# Fitting a minibinder to ribonuclease P protein

The starting design is a helical, 76-residue minibinder that modeling cannot place reliably on its target, the protein component of ribonuclease P. All structures and binding effects here are computed estimates, untested by experiment.

Target sequence: MPSSRFTFGAEDRLKGRTAFSEVHAGRTRRESGPLLLYALPNGLDRLRLGLSVGRRCGNAVRRNRLKRLLRETFRLNRGSWPVGYDLLVVVRPHEELSLAAYATHLESAIQRLDETWRKRSRKPTTPPTDDPSPPAA

Starting design: QSFFEKYPAPGSPGERARILRRAQRRIKRELKKTGYKLNEEKYEELLALVYTNIAWGDDNDEDIKELIEDLYKMQQ

Folding the sequences together gives this model.
């Protein structure tokens, strides 16, 4: 693992309507507390984060505060989580939690999603392909 | 306790300072337009939210007016 930076830049964001749709359409989701996470393998050695905080979560102040708390939680903890996924975090209405509580929920859901995807890659439903590396992204 | 220690965000110190000044200018403009007055506590909360949204790359100007209105209501 390269030494992690605690920065969060444009490359760490799940971007674009198509990327959000693809992660959601993968139908691989797990929930923990107020968070519903979708994950899709991305072929990279990092996680990318997209957030969905709908208007049912509250007014603008509350929604922006929730985004801030979740980005901070991701930045501070991603170094200890499985990598290689595009993550979509859908936030359901709830009473605000601590950063530690959000970290526990994210970790729990991410680890279960990782287990699910790893099991899928080990099942022999077709012969293994020796072909192509995905392009670098 | 500096502002940057209270509200961590990505970027170099110079980049964060520029973003903070941009946030301050946008807030000043919007407060002037609306005429709302925020107390010191709500102003700092607004500044932290706008600053961090810009620093994390979520720069939506429409949210500033909505944030001001919500924070003003919370003062009442």

Each step changes the parent sequence, meaning the best design so far, and is compared with it.

## The faces of helices 3 and 4

Q: Binder Leu67, in helix 4, has no reliable contacts to start from. How does L67A alter binding?

A: It boosts predicted binding greatly and is carried forward. Ala67 only grazes target Ala60 and Val61, so its contacts do not explain the gain.

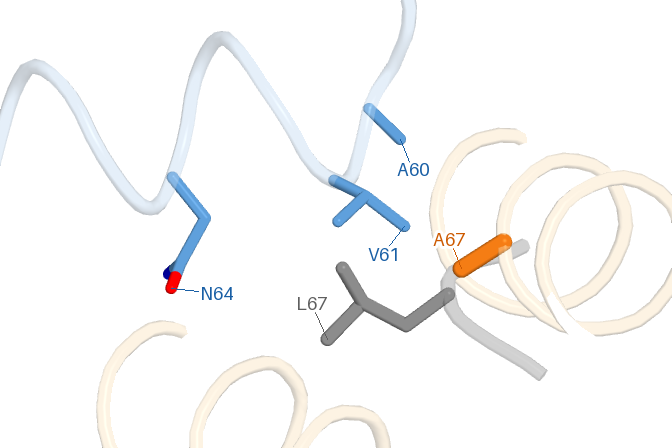
L67A, with the old side chain gray, the new one orange, and target Ala60, Val61 and Asn64 blue. Throughout, dashed lines are the polar contacts of just the one model drawn; a bond that most other predictions lack is treated as absent in the text.

Q: Binder Thr52, in helix 3, hydrogen-bonds to target Asn64 and rests against Arg68. Does T52D send binding up, down or flat?

A: Down, by prediction, so the parent sequence stays. Asp52 keeps target Arg68 but loses the hydrogen bond. Binder Asp63 gains a salt bridge to target Lys67, but lost contacts with Asn59, Ala60 and Asn64 may outweigh it here.

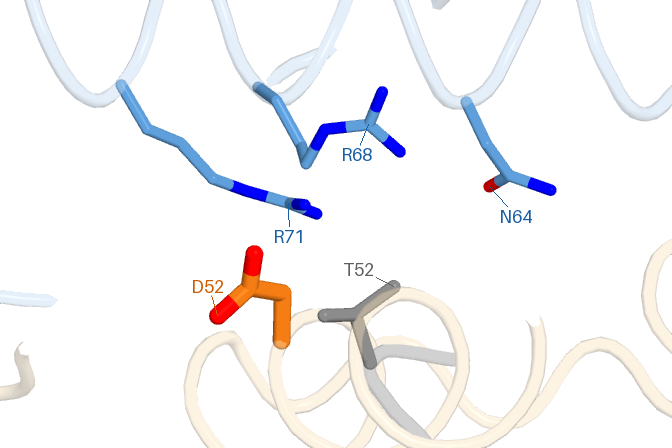
T52D beside target Asn64, Arg68 and Arg71.

Q: Binder Leu49 lies against target Ala60, Val61 and Asn64; binder Ala55 grazes target Arg13; binder Glu66 pairs with target Arg55 and contacts Asn59 and Ala60. Do L49I, A55Q and E66Y reduce affinity?

A: Yes, predicted affinity falls sharply. Ile49 keeps only target Asn64, while Gln55 and Tyr66 make glancing contacts. Losing Glu66's salt bridge and its hydrogen bond to target Ala60's backbone may contribute, though no change is isolated.

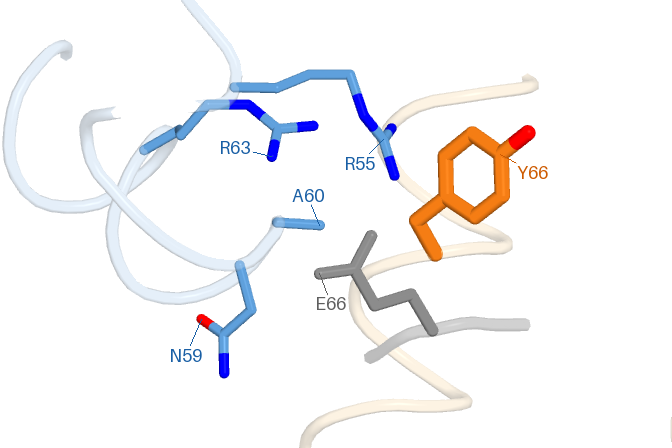
E66Y beside target Arg55, Asn59, Ala60 and Arg63.

Q: Binder Ala17 has no steady contact, Thr52 meets target Asn64 and Arg68, and binder Ala67 grazes target Ala60 and Val61. How do A17E, T52D and A67L alter binding?

A: They boost predicted binding, and all three join the parent sequence. Asp52 forms a salt bridge with target Arg71, binder Leu67 covers target Ala60, Val61 and Asn64, and binder Glu17 has no steady partner. Asp52 and Leu67 each fare worse in earlier comparisons, suggesting that their value depends on the surrounding sequence.

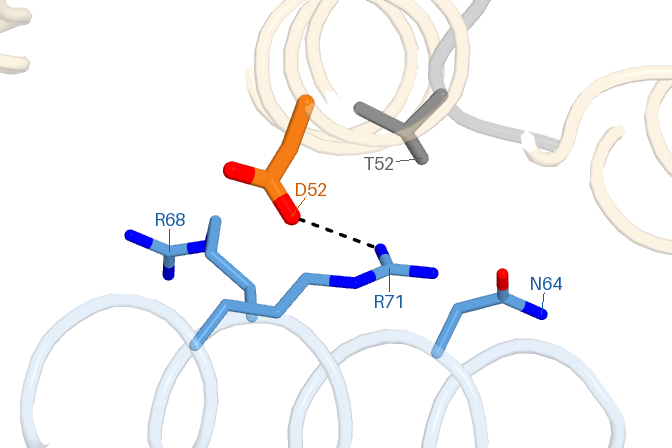
T52D with target Asn64, Arg68 and Arg71.

## The aromatic patch and its surroundings

Q: Binder Trp56, in helix 3, nestles against target Phe8, Leu49, Arg71 and Phe74, and its backbone hydrogen-bonds to target Arg13. Up, down or flat for W56Y?

A: Predicted binding goes down, and Trp56 stays. Tyr56 retains only target Phe8 and Arg71, probably because one ring cannot span this largely nonpolar patch as tryptophan's two do.

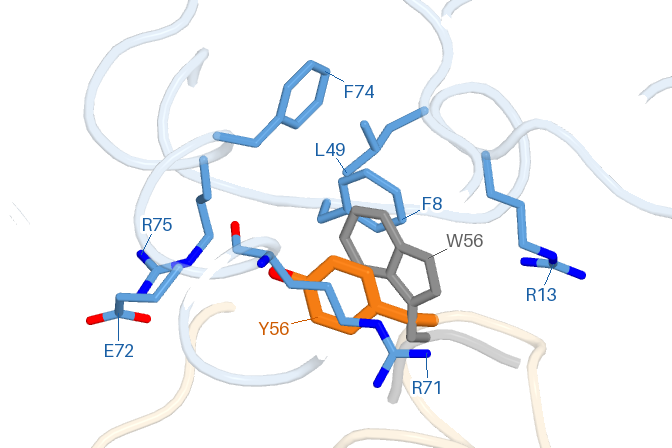
W56Y among target Phe8, Arg13, Leu49, Arg71 and Phe74.

Q: Binder Glu45 and Ala55 brush target Val61 and Phe8 respectively, and binder Leu67 covers target Ala60, Val61 and Asn64. Do E45Y, A55L and L67K reduce affinity?

A: Yes, greatly, in the model. Yet Tyr45 and Leu55 sit more snugly, and Lys67 adds a hydrogen bond to target Asn64. Placing a positive charge against nonpolar residues on an already basic surface may cost more than these contacts return.

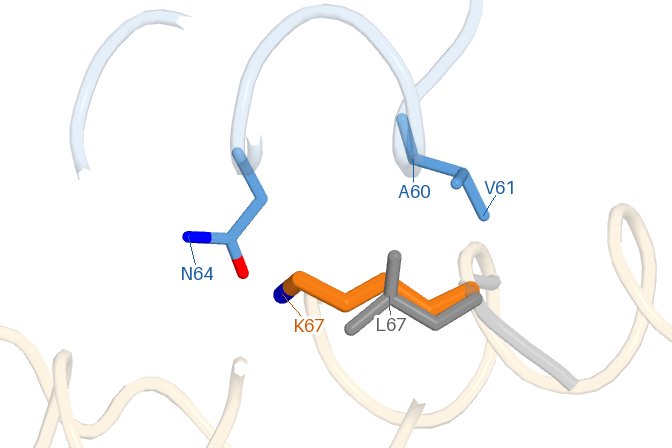
L67K beside target Ala60, Val61 and Asn64.

Q: In a binder loop, Tyr7 grazes target Arg68, and Pro10 rests on target Thr7 and Arg75; binder Leu49 touches target Asn64. How do Y7E, P10F and L49E alter binding?

A: They erode predicted binding severely, leaving no reliable placement. Losing proline's rigidity or leucine's packing could be responsible.

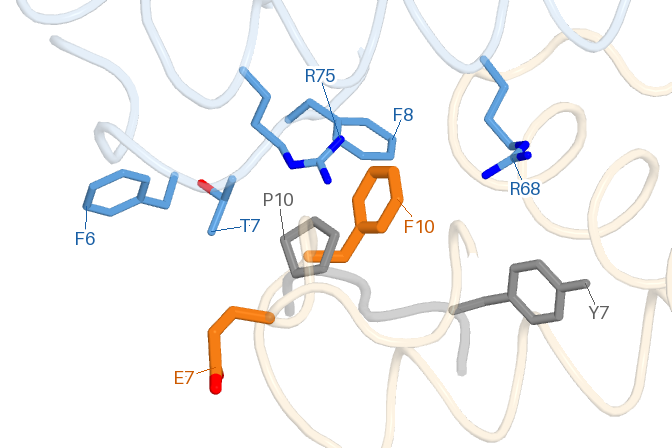
P10F and Y7E, laid onto the earlier design's pose, near target Thr7, Arg68 and Arg75.

## The arginines and the Ala60–Val61 patch

Q: Binder Asp52 and Glu66 pair with target Arg71 and Arg63 respectively; binder Asp70 touches target Asn59 and hydrogen-bonds to Ala60's backbone. Up, down or flat for D52W, E66M and D70M?

A: Far down, by prediction, with no dependable pose. Removing three acidic groups plausibly spoils the charge match with this arginine-rich surface.

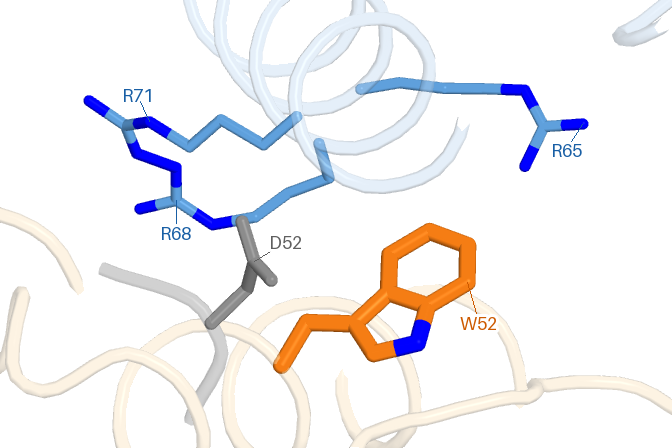
D52W near target Arg65, Arg68 and Arg71.

Q: Binder Tyr36 has no steady contact, Leu49 touches target Asn64, and binder Asp70 holds target Asn59 and Ala60. Do Y36K, L49Q and D70T reduce affinity?

A: Yes, predicted affinity drops steeply. Gln49 adds a hydrogen bond to target Val61's backbone, Thr70 loses the one to target Ala60, and Lys36 finds no partner. Binder Trp56 and Asp58 also lose their links to target Arg13 and Lys67, hinting at a wider shift.

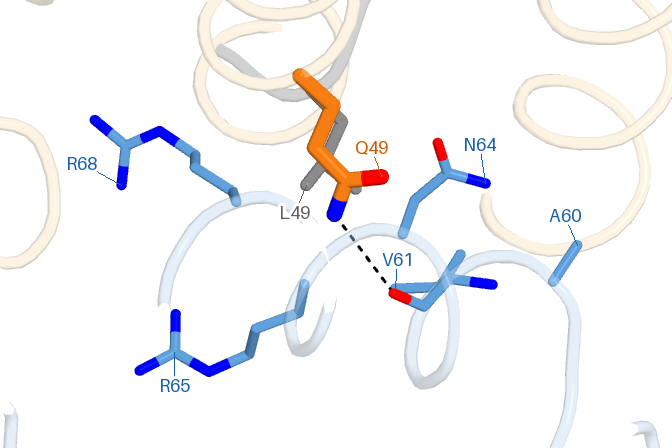
L49Q beside target Val61, Asn64 and Arg65.

Q: Binder Pro10 meets target Thr7 and Arg75; binder Leu49 and Leu67 share target Asn64, with Leu67 also covering target Ala60 and Val61. How do P10V, L49Y and L67W alter binding?

A: They erode predicted binding heavily, and the placement becomes uncertain. Two bulky rings may crowd the space the leucines fill, although the loop change could also matter.

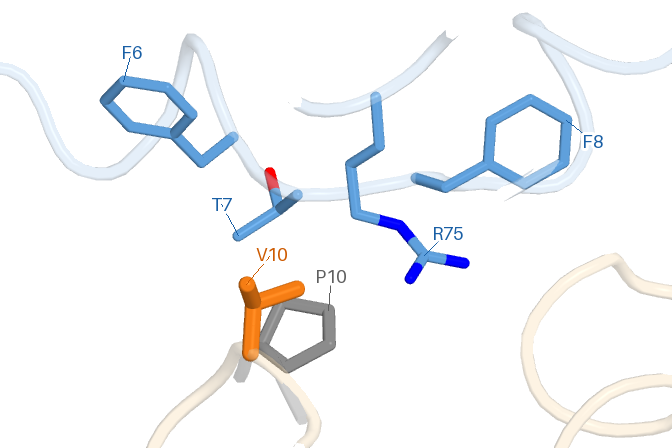
P10V near target Phe6, Thr7, Phe8 and Arg75.

Q: Binder Glu45 grazes target Val61, binder Asp52 pairs with target Arg71, and binder Trp56 spans the aromatic patch. Up, down or flat for E45M, D52T and W56Y?

A: Predicted binding goes far down. Met45 has no steady contact, Thr52 lacks the salt bridge, and Tyr56 loses target Leu49 and Phe74. The tyrosine's new hydrogen bonds to target Glu72 and Arg75 apparently cannot compensate.

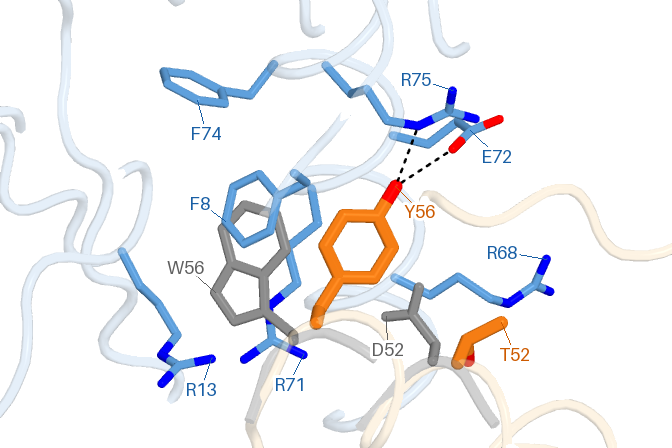
W56Y and D52T among target Phe8, Arg68, Arg71, Glu72 and Arg75.

Q: Binder Pro10 rests on target Thr7 and Arg75, binder Glu66 pairs with target Arg63, and binder Leu71 touches target Val61. Do P10Y, E66Q and L71W reduce affinity?

A: Yes, markedly, by prediction. No trustworthy pose remains, so crowding and lost charge are only possible explanations.

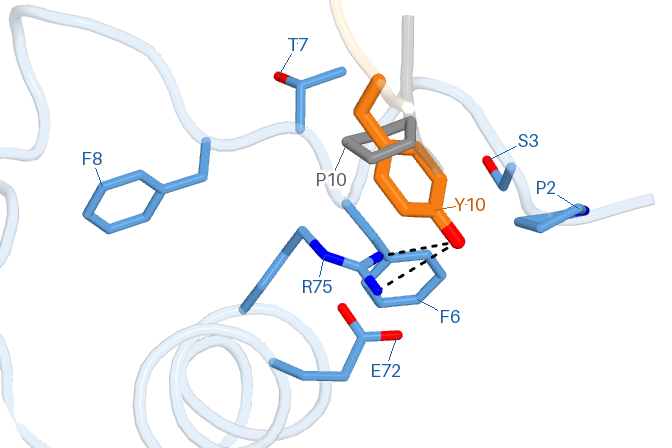
P10Y near target Phe6, Thr7, Phe8 and Arg75.

Q: Binder Leu67 covers target Ala60, Val61 and Asn64. With Glu17 and Asp52 now in the parent sequence, how does L67A alter binding?

A: It erodes predicted binding greatly, so Leu67 stays. Ala67 merely skims the patch, and binder Asp52 switches its salt bridge from target Arg71 to Arg68. The same change helps the starting design, so leucine may matter here by holding a pose that suits Asp52.

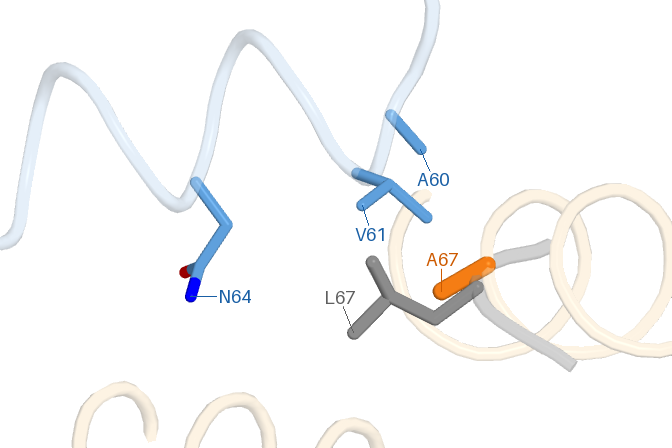
L67A beside target Ala60, Val61 and Asn64.

## Around the rim of the interface

Q: Binder Pro8 has no steady contact, Pro10 meets target Thr7 and Arg75, and binder Asp70 holds target Asn59 and Ala60. Up, down or flat for P8E, P10W and D70L?

A: Far down in the model, which cannot settle on a placement. The loop may loosen without its prolines, and leucine's side chain cannot hydrogen-bond as aspartate's can.

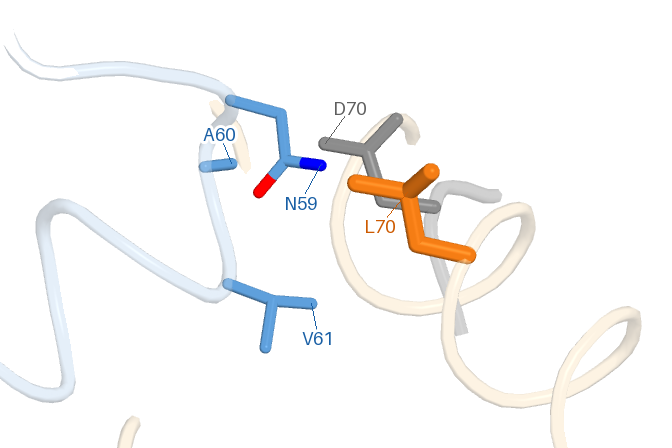
D70L near target Asn59, Ala60 and Val61.

Q: Binder Phe4 has no steady contact, Glu45 grazes target Val61, and binder Leu49 touches target Asn64. Do F4L, E45A and L49M reduce affinity?

A: Yes, predicted affinity falls a long way. Met49 still touches target Asn64, and binder Leu4 and Ala45 have no steady partners, so the contacts leave this large loss unexplained.

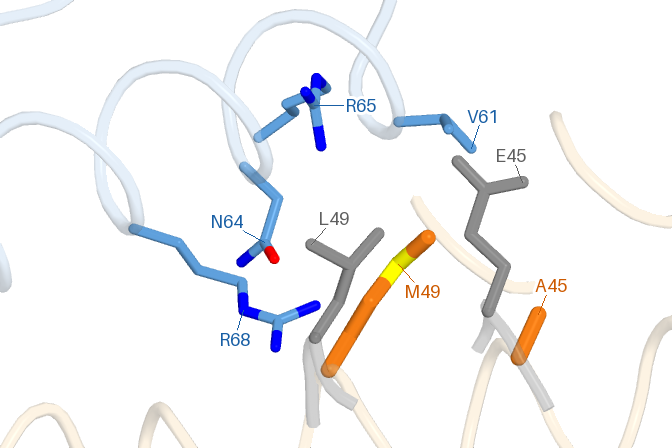
L49M and E45A beside target Val61, Asn64, Arg65 and Arg68.

Q: Binder Leu20 and Lys28 in helix 2, and Glu41 in helix 3, make no lasting target contact. How do L20M, K28E and E41K alter binding?

A: They leave predicted binding about as is, and the parent sequence stays. The replacements also lack steady contacts, which probably explains the tolerance.

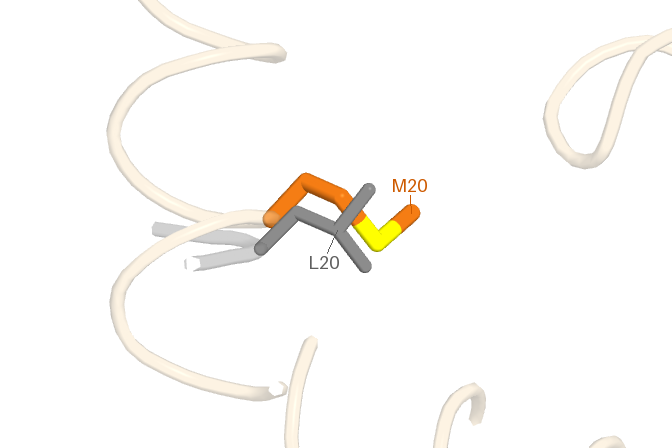
L20M, with no target residue close enough to draw.

Q: Binder Ala48 brushes target Arg68, while binder Tyr36 and Asp63 have no steady partners. Up, down or flat for Y36R, A48V and D63E?

A: Up, by prediction, and all three are kept. Val48 presses against target Arg68, Glu63 hydrogen-bonds to target Asn64, and Arg36 has no steady contact. Binder Glu15 gains target Phe6 as binder Pro10 loses target Thr7. Slightly larger side chains at 48 and 63 may close gaps, though neither is tested alone.

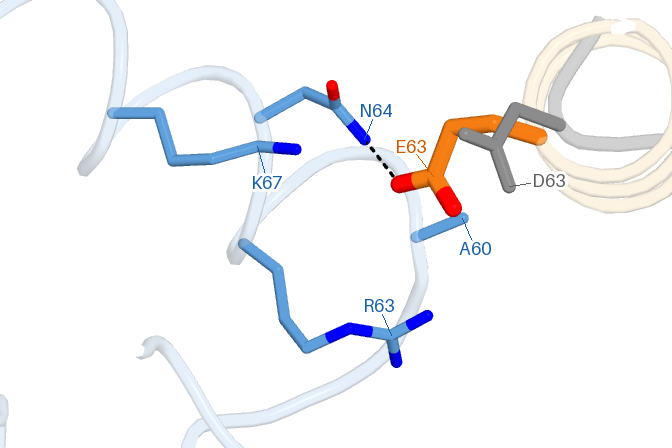
D63E beside target Ala60, Arg63, Asn64 and Lys67.

## What this target wants

The best design carries A17E, Y36R, A48V, T52D and D63E. It has a confidently modeled interface and is predicted to bind far better than the start.

Final design: QSFFEKYPAPGSPGERERILRRAQRRIKRELKKTGRKLNEEKYEELLVLVYDNIAWGDDNDEEIKELIEDLYKMQQ

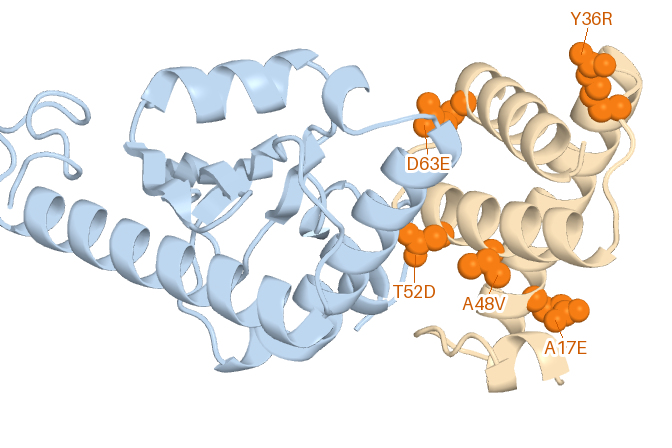
The final complex, with the target pale blue, the binder pale orange, and side chains that differ from the start as orange spheres.

The predictions favor acidic side chains facing the target's basic surface: binder Asp52 for target Arg71, Asp58 for target Lys67 and Arg71, Glu66 for target Arg55 and Arg63, and Glu45 for target Arg65. Binder Asn53 and Glu63 supply hydrogen bonds to target Asn64, as binder Asp70 does to target Ala60's backbone.

They also favor well-sized nonpolar groups on the binder: Trp56 on the aromatic patch, Val48 against target Arg68, Pro10 against target Arg75, and leucines at 49, 67 and 71 along target Ala60 to Arg65. Binder Leu67 and Asp52 appear best kept together.

The predictions disfavor tyrosine at binder position 56. Less certainly, since these changes come in groups, they disfavor replacing binder Pro10 or Leu49, removing interface acids, and putting lysine at 67 or tryptophan at 67 or 71.